Client: What stands out at this site on the target, a cupin-superfamily, mannose-6-phosphate isomerase-like protein from Alphaproteobacteria?

Consultant: An arginine on a strand, with a glutamate two places away on either side, so opposite charges lie close together. The structures and binding effects we discuss are all computed, and none is measured.

Client: The target sequence is: MRLLLALAGGSLAHFELPAGAVSHAVTHRTVEELWYVVAGAARLWRRAGSEERIEPLAPGTAVTIPLGTAFQFRAEGDEPFAFVAVTMPPWPGADEAVAVEGPWTATVSAGR

The starting nanobody, numbered sequentially rather than by an antibody scheme, is: QVQLVESGGGLVQAGGSLKVSCAASGRPVSSLVMAWFRQAPGKEREFVSGIYLGGYTLYADSVKGRFTISRDNTKNTVSLQMDSLKPEDTAVYYCAASIFAYSDNIRPSDYDYWGQGTQVTVSS

Predicted structure:
């Protein structure tokens, strides 16, 4: 994750996965997010309580990550997957993401 | 868990008005994406109108200017005021809800919770 900008109410970040990579499954302690996909394709898993979905992501797709949502995403195809995200409140740092169990085995190093 | 109960359906003459309401329980309507869908006999369920957490509203082209969606956070309800009704508006009207949003949220698969529906019949 690369932080780009911030205001008092939120942060703007750029996220990128290498082609075919799988993120860690996480939940956030304090932030909710809006995503806008800018490149590549992915699948997104989201769970909140008993609600659970897996949905395709492509450029122009927008999604919400409500507070307390467990989520994981995996890049599909031969290109890197990238999105911009707004975090609300502003991104607080490395302790924000908490590991959870997700549907896929992560392939990326430690981090978000 | 979210439970949804529609009410207010009935028979109305063409050109008339009707209001259907959806009572939600389990979560505040302010924390949900809420929508109305309808299904006419022999047709697939189609999007009518939606209201998102921030109060932004969306309408199918066939109902724009005639239908108004509204939310009452105190009563925990979402309502659809239907004016200038036409026979082609005859359908079962369903309330739907979701915690998550996915782009414009106009597909039935975008919603996890559904009411049982209320019949609206518009006679010519």
């Amino acid at each position: 994750m690369r932080l780009l900008l911030a205001l008092a109410g939120g942060s703007l970040a750029h996220f990128e996965l290498p082609a075919g990579a799988v993120s860690h499954a996480v939940t956030h302690r304090t932030v909710e997010e809006l995503w806008y996909v800018v490149a590549g394709a992915a699948r997104l898993w989201r769970r909140a309580g008993s609600e659970e979905r897996i949905e395709p992501l492509a450029p122009g797709t927008a999604v919400t990550i409500p507070l307390g949502t467990a989520f994981q995403f995996r890049a599909e195809g031969d290109e890197p997957f990238a999105f911009v995200a707004v975090t609300m409140p502003p991104w607080p740092g490395a302790d924000e993401a908490v590991a959870v169990e997700g549907p896929w085995t992560a392939t990326v190093s430690a981090g978000r | 868990q979210v439970q949804l109960v529609e009410s207010g359906g009935g028979l109305v003459q063409a050109g008339g008005s009707l209001k259907v309401s959806c009572a939600a329980s389990g979560r505040p309507v302010s924390s949900l994406v809420m929508a109305w869908f309808r299904q006419a006999p022999g047709k697939e369920r189609e999007f009518v109108s939606g209201i998102y957490l921030g109060g932004y509203t969306l309408y199918a082209d066939s109902v724009k200017g005639r239908f108004t969606i509204s939310r009452d956070n105190t009563k925990n309800t979402v309502s659809l005021q239907m004016d200038s009704l036409k026979p082609e508006d005859t359908a079962v009207y369903y309330c739907a809800a979701s915690i998550f949003a996915y782009s414009d949220n106009i597909r039935p698969s975008d919603y996890d919770y559904w009411g049982q529906g209320t019949q609206v019949t518009v006679s010519s």

How do they meet?

Consultant: Mostly through the binder's CDR3 loop, which lies against the target's strands. Its Phe100 sits among the target's Arg46, Arg47, Ala48, Glu51, Arg53, Pro66 and Thr69, while its Ala101 and Ser103 pair backbone to backbone with the target's Thr64 and Ala62.

Client: Is Y102S, in CDR3, harmful or helpful to the complex?

Consultant: Very harmful, by prediction. The binder's Tyr102 rests against the target's Glu55, Pro56, Thr61 and Val63 and hydrogen-bonds to the Pro56 backbone. With serine, no reliable binding arrangement emerges, probably because it is too small to cover that surface.

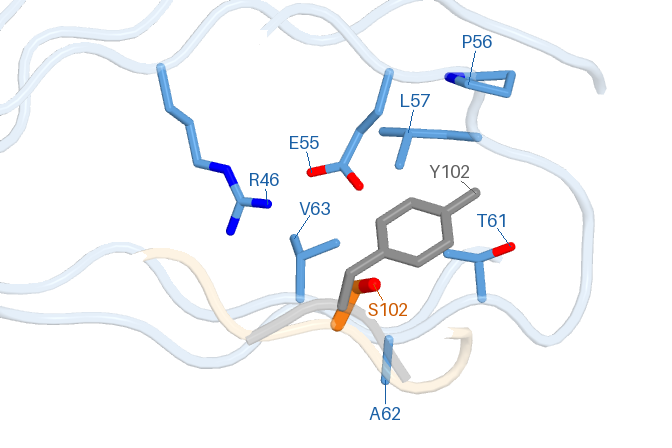
Y102S near the target's Glu55, Pro56, Thr61 and Val63, with the old side chain gray, the new one orange and target residues blue. The close-ups each come from a single predicted structure, whose polar contacts are dashed; only those that persist from model to model count as bonds in the text.

Client: Does binding go up, down or stay flat after D112Y/Y113N, further along CDR3?

Consultant: Up, in the prediction. Asp112 forms a salt bridge with the target's Arg53 but sits near the like-charged Glu51; tyrosine lies against both. Asn113 gives up a hydrogen bond to Glu51 and only grazes it. The binder's Ile99 and Ser109 also gain backbone hydrogen bonds to Glu51 and Arg53, respectively. Relieving charge repulsion may help, though neither mutation can be credited alone. This becomes the running best.

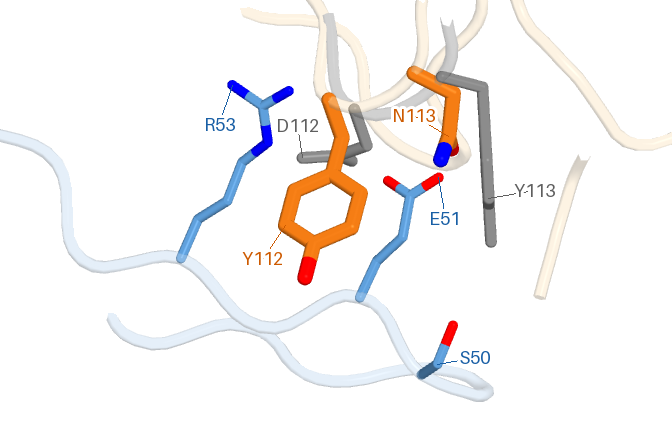
D112Y/Y113N beside the target's Ser50, Glu51 and Arg53.

Client: Does Y102L hurt or help?

Consultant: It is predicted to hurt. Tyrosine touches the target's Glu55, Thr61 and Val63 and bonds to the Pro56 backbone, whereas leucine keeps only Thr61. Being hydrophobic is apparently not enough without covering the patch.

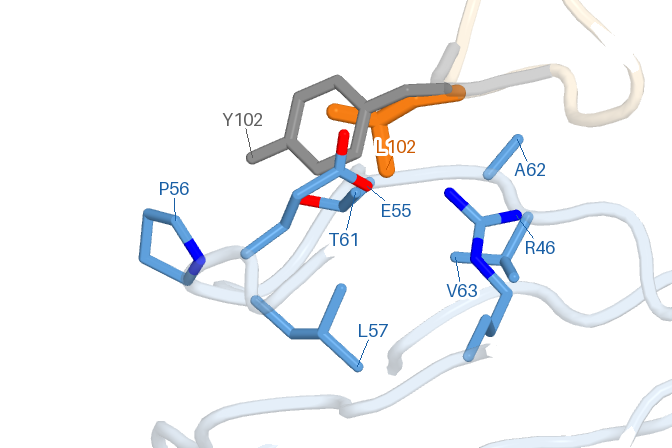
Y102L by the target's Glu55, Thr61 and Val63.

Client: Does S98T/F100W give better affinity than the running best?

Consultant: No, far poorer predicted affinity. In the running best, Ser98 hydrogen-bonds to the target's Glu51, and Phe100 occupies the pocket between Arg46, Arg53 and Pro66. The variant finds no convincing placement. Both CDR3 mutations add bulk, so crowding is plausible, but either could be responsible.

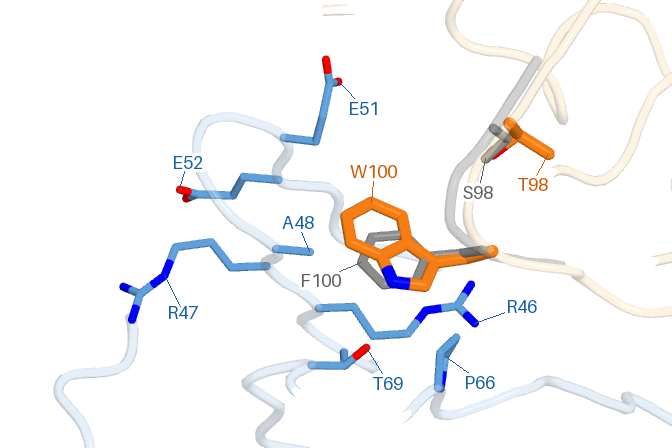
S98T/F100W near the target's Arg46, Ala48, Glu51 and Pro66.

Client: Does the S98L variant hold the target more tightly?

Consultant: Seemingly not; its modelled grip loosens sharply, and its position on the target becomes uncertain. Leucine cannot make serine's hydrogen bond to the target's Glu51 and needs more room. This position seems to suit a small polar residue.

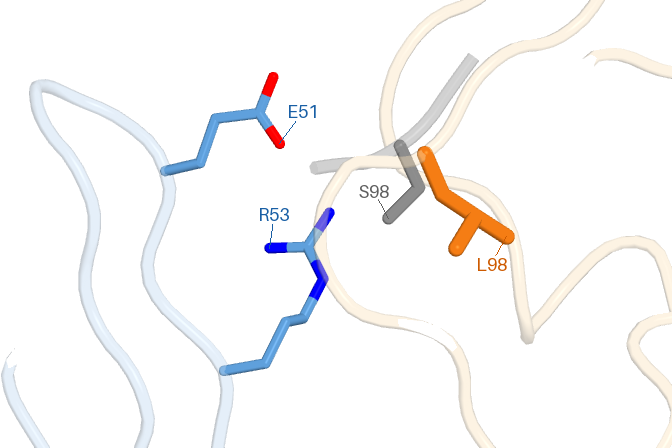
S98L beside the target's Glu51 and Arg53.

Client: If Y102E/Y112R were the only difference from the running best, would binding remain the same?

Consultant: No, it is expected to decrease. Glu102 forms salt bridges with the target's Arg46 and Arg53 and still touches Val63, but loses Thr61 and the Pro56 bond and sits near the negative Glu55. Arg112 keeps tyrosine's contacts while putting a positive charge beside Arg53. The binder's Ser109 also loses its bond to Arg53, and Ala101 its packing against Thr64. On this mixed surface, repulsion and lost contacts may outweigh the salt bridges.

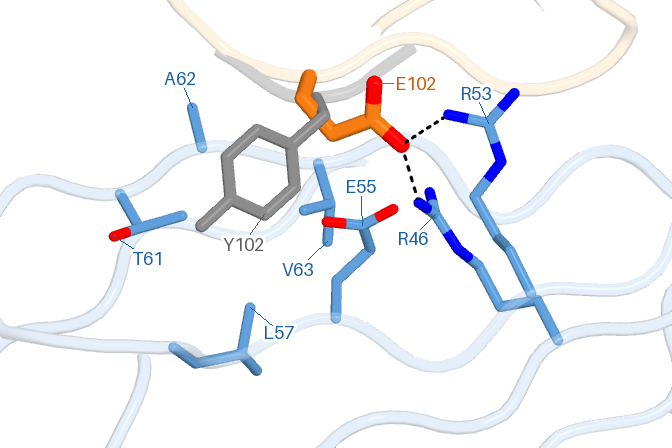
Y102E among the target's Arg46, Arg53, Glu55 and Val63.

Client: Is Y102F/D110P harmful or helpful?

Consultant: Severely harmful, as computed, leaving no dependable model of the complex. Phenylalanine lacks the hydroxyl that bonds to the target's Pro56. Proline may distort CDR3 where the Asp110 backbone bonds to the target's Arg53. The pair doesn't reveal each mutation's share.

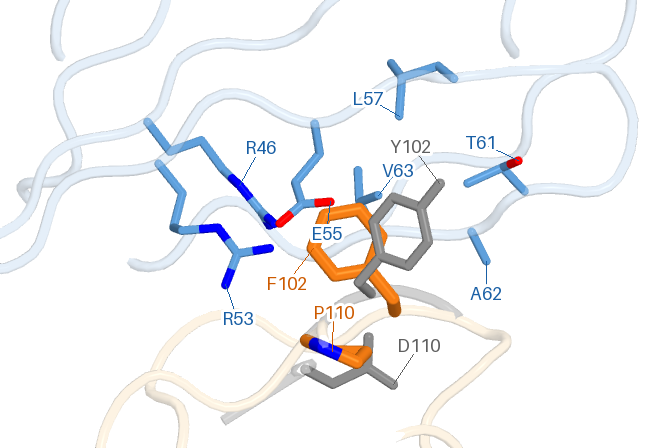
Y102F/D110P near the target's Arg53, Glu55 and Val63.

Client: Up, down or flat after F100A?

Consultant: Predicted binding goes far down. Phenylalanine's ring lies against the target's Pro66, Ala48 and the long side chains of Arg46 and Arg53. Alanine would leave that pocket largely empty, which likely explains why the binder no longer settles convincingly.

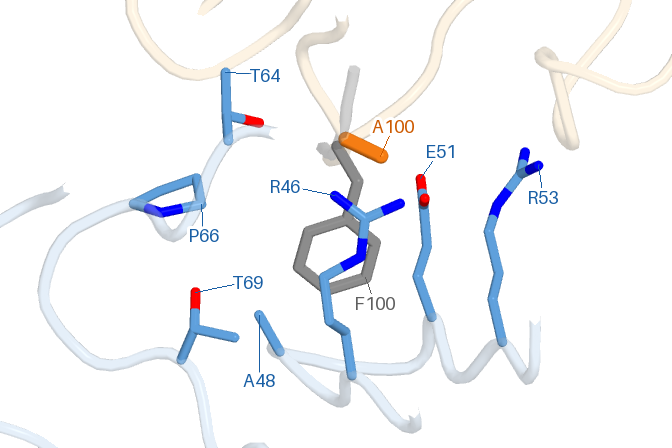
F100A laid onto the earlier design's pose, among the target's Arg46, Arg53 and Pro66.

Client: Does I99H, in CDR3, hurt or help?

Consultant: It helps, according to the prediction. Histidine keeps isoleucine's packing against the target's Ala48 and Glu51 and its backbone bond to Glu51, then adds a side-chain hydrogen bond to that glutamate. The binder's Tyr112 also gains a bond to the target's Ser50. A polar ring seems well suited to this acidic neighbour, and His99 joins the running best.

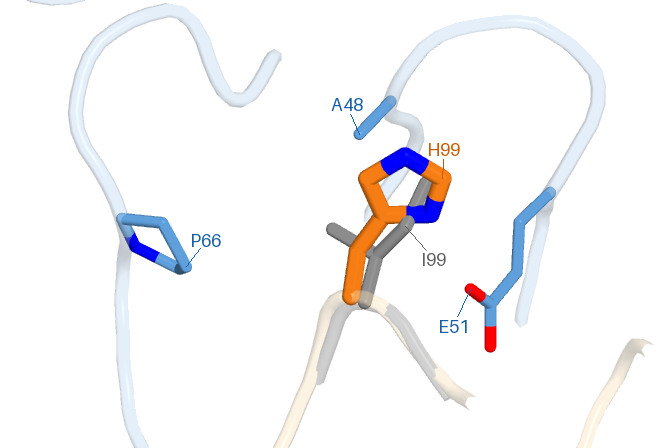
I99H beside the target's Ala48 and Glu51.

Client: Does Y111F improve affinity?

Consultant: No, predicted affinity is poorer. The binder's Tyr111, in CDR3, bonds to the target's Arg53 through its backbone, while phenylalanine hardly reaches that residue. Removing a hydroxyl needn't break a backbone bond, so the effect may be indirect, through the loop's shape.

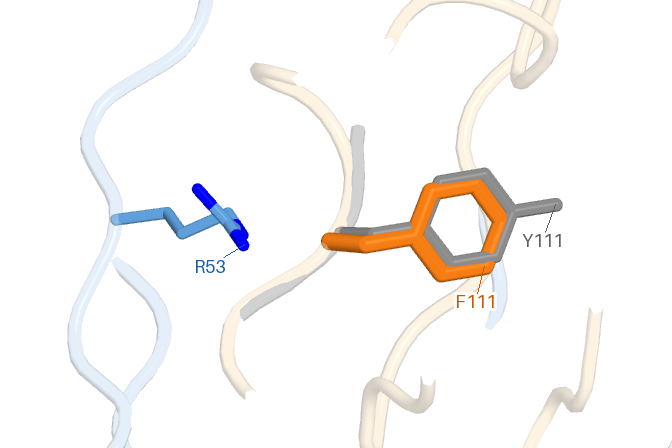
Y111F next to the target's Arg53.

Client: Does the N113Y variant hold on more tightly?

Consultant: Seemingly yes, in the model. Asn113 has no lasting contact with the target. Restoring the longer tyrosine brings a hydrogen bond to the target's Ser50, although the binder's Tyr112 loses one to that residue. The trade doesn't fully explain the gain, but it suggests that asparagine was not what helped the earlier pair. Tyr113 is carried forward.

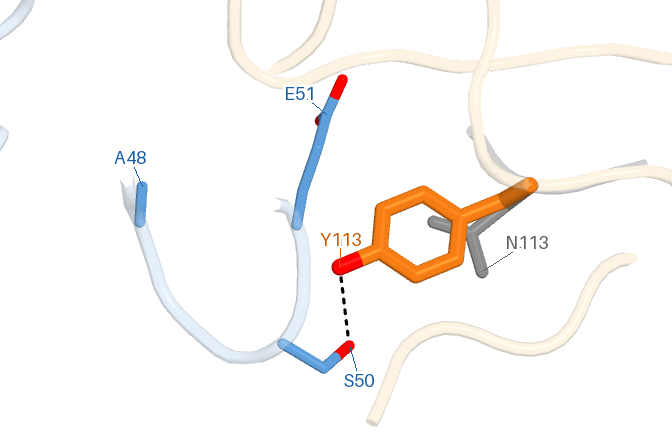
N113Y near the target's Ala48, Ser50 and Glu51.

Client: With Y102H/Y112F as the only difference, would binding stay the same?

Consultant: No, the prediction is a decrease. His102 keeps tyrosine's contacts, including the bond to the target's Pro56. Phe112 still lies against the target's Ser50 and Glu51, but lacks the bond that Tyr112 makes to the Ser50 backbone in this running best. That is the visible loss, though histidine could contribute too.

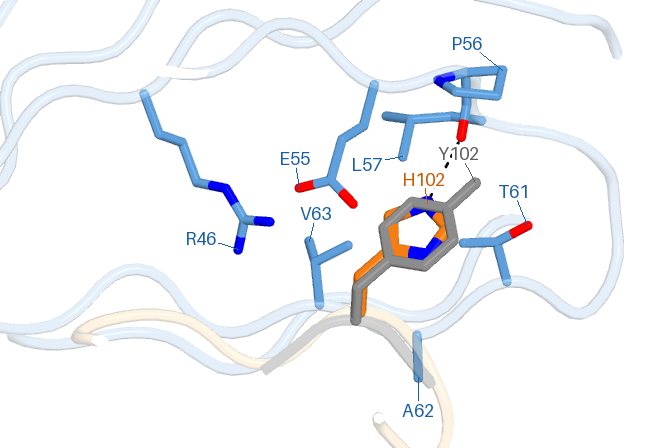
Y102H by the target's Glu55, Pro56, Thr61 and Val63.

Client: Is F100N harmful or helpful?

Consultant: It is predicted to be highly harmful, with no trustworthy fit to the target. Asparagine is short and polar, and presumably cannot replace the broad face that phenylalanine presents to the target's arginines and Pro66.

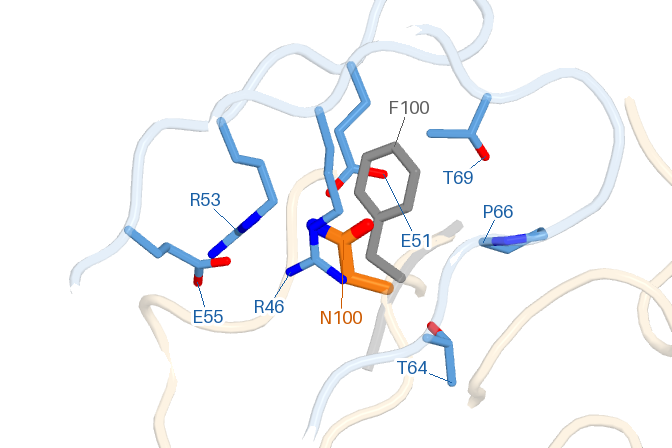
F100N laid onto the earlier design's pose, near the target's Arg46, Arg53 and Pro66.

Client: Which way does binding move after S103Y/Y113F?

Consultant: Down, as modelled. Tyr103 keeps the backbone pairing with the target's Ala62 but loses serine's additional side-chain bond to it. Phe113 swaps the hydrogen bond to the target's Ser50 for packing against Glu51. Each CDR3 mutation removes a polar contact, and either loss might matter.

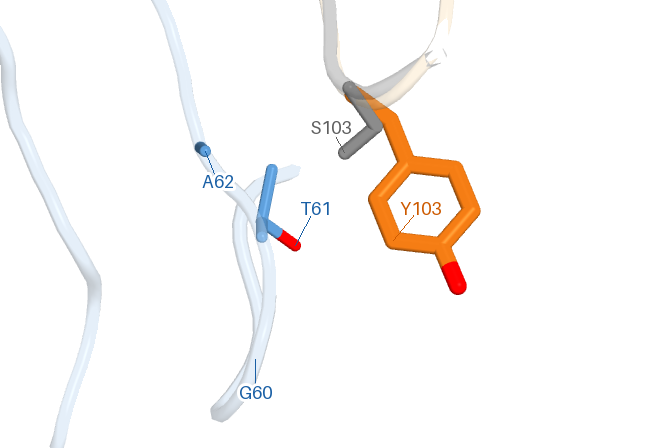
S103Y beside the target's Gly60, Thr61 and Ala62.

Client: Does Y102F alone hurt or help?

Consultant: It hurts predicted binding. The ring still covers the target's Glu55, Thr61 and Val63, but the Pro56 bond is gone, suggesting that the hydroxyl helps a ring sit here. The drop is milder than with Y102F/D110P, which casts suspicion on the proline, although the running best has changed since then.

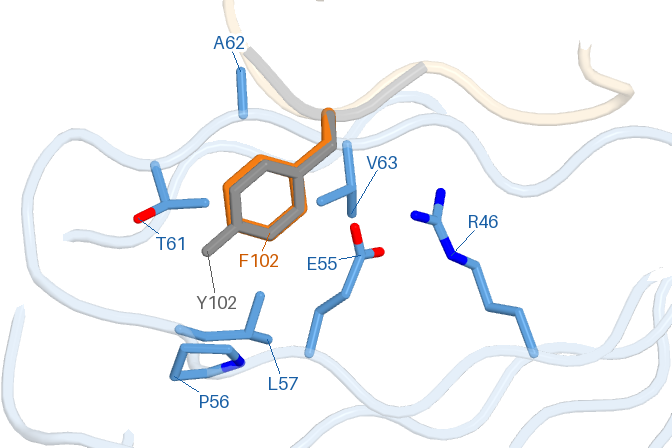
Y102F by the target's Glu55, Pro56, Thr61 and Val63.

Client: Does H99R/D110N give better affinity?

Consultant: No, computed affinity is much poorer. Arg99 keeps the backbone bond to the target's Glu51 and gains one to the Ala48 backbone, but loses histidine's packing and side-chain bond with Glu51. Asn110 removes a negative charge near the target's Glu55, yet only brushes it and Arg53. These contacts don't readily explain so large a fall.

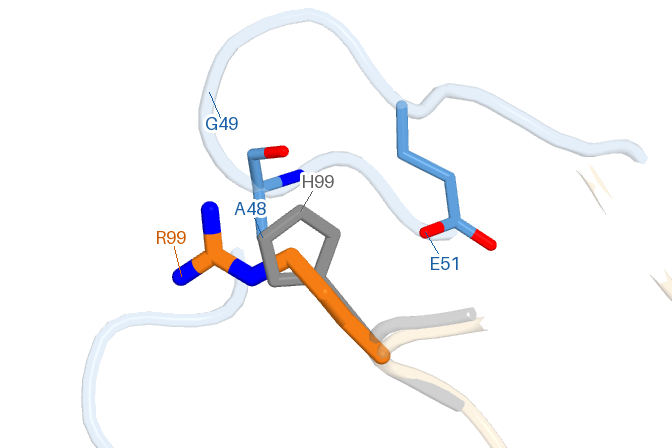
H99R near the target's Ala48, Gly49 and Glu51.

Client: Does the F100L variant grip more tightly?

Consultant: Seemingly not; the predicted grip loosens, though less than with alanine or asparagine. Leucine still touches the target's Arg46, Ala48, Glu51, Arg53 and Pro66, but misses Arg47 and Thr69. It appears to fill the pocket only partly.

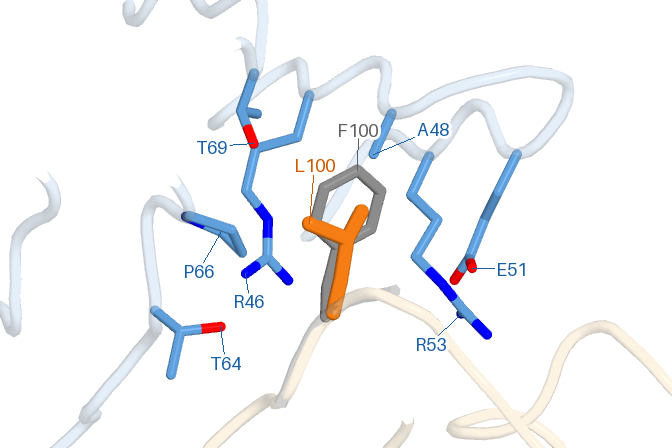
F100L among the target's Arg46, Arg53, Pro66 and Thr69.

Client: Would F100E leave binding unchanged?

Consultant: No, it is expected to fall steeply, and no credible bound arrangement remains. Glutamate might pair with the target's arginines, but it gives up the ring's packing and would bring a negative charge near Glu51. The pocket seems to favor nonpolar bulk despite its charged walls.

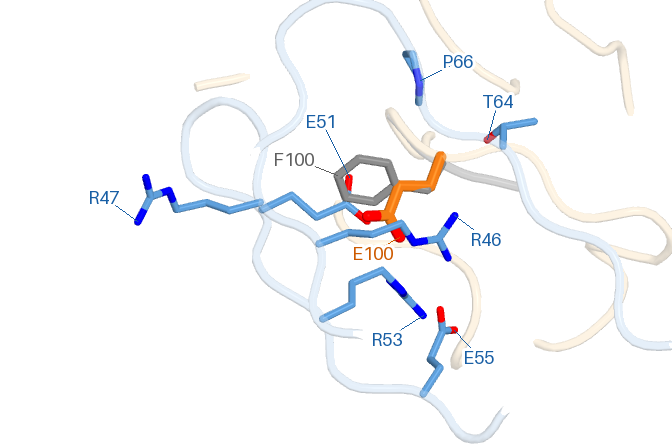
F100E laid onto the earlier design's pose, near the target's Arg46, Glu51 and Arg53.

Client: Is L53Q/Y102I harmful or helpful?

Consultant: Helpful, by prediction, and both mutations are kept. In the binder's CDR2, Leu53 has no persistent target contact, and glutamine just skims the target's Pro66. Ile102 loses the Pro56 bond but keeps Glu55, Thr61 and Val63, unlike leucine earlier. Its branching near the backbone may suit this strand-like stretch. Still, the contacts don't explain the gain, and neither mutation is tested alone.

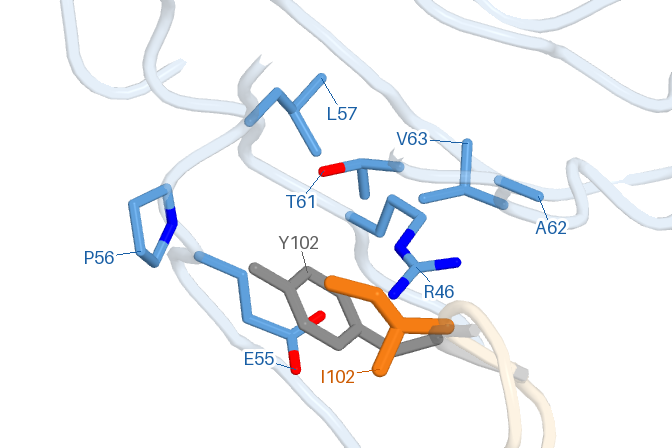
Y102I by the target's Glu55, Thr61 and Val63.

Client: Which design is best overall?

Consultant: That one, which differs from the start by L53Q/I99H/Y102I/D112Y. It is predicted to bind far better than the starting nanobody, with a confidently modelled interface.

Its sequence is: QVQLVESGGGLVQAGGSLKVSCAASGRPVSSLVMAWFRQAPGKEREFVSGIYQGGYTLYADSVKGRFTISRDNTKNTVSLQMDSLKPEDTAVYYCAASHFAISDNIRPSDYYYWGQGTQVTVSS

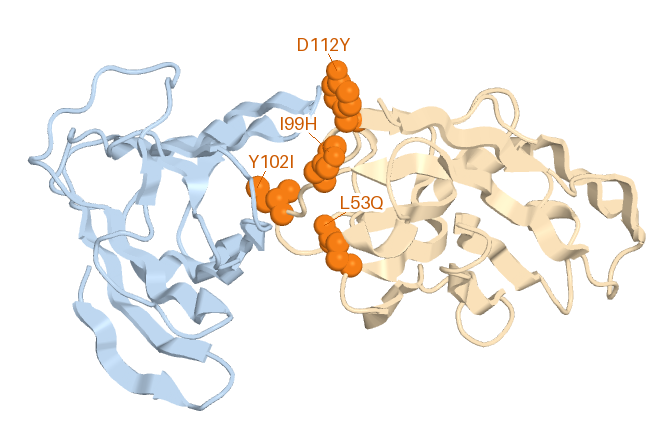
The whole final complex, with the target pale blue, the binder pale orange and the side chains that differ from the start as orange spheres.

Client: So what does this target want from a binder?

Consultant: The predictions favor a CDR3 with phenylalanine at 100, filling the pocket between the target's Arg46, Arg53 and Pro66, and with Ala101 and Ser103 pairing along the target's Thr64 and Ala62. Position 102 should cover the target's Glu55, Thr61 and Val63, either as tyrosine or as isoleucine accompanied by the binder's Gln53. Around the target's Ser50 and Glu51, they favor hydrogen-bonding residues: a small serine at 98, histidine at 99 and tyrosines at 112 and 113. Tyrosine is also preferred to phenylalanine at 111.

They disfavor smaller or polar residues at 100, bulk at 98, and serine, leucine or phenylalanine at 102. Tryptophan at 100, proline at 110 and added charges are suspect too, though mostly seen in paired mutations. On a surface where arginines and glutamates alternate, close packing and neutral hydrogen bonds are expected to serve better than new salt bridges.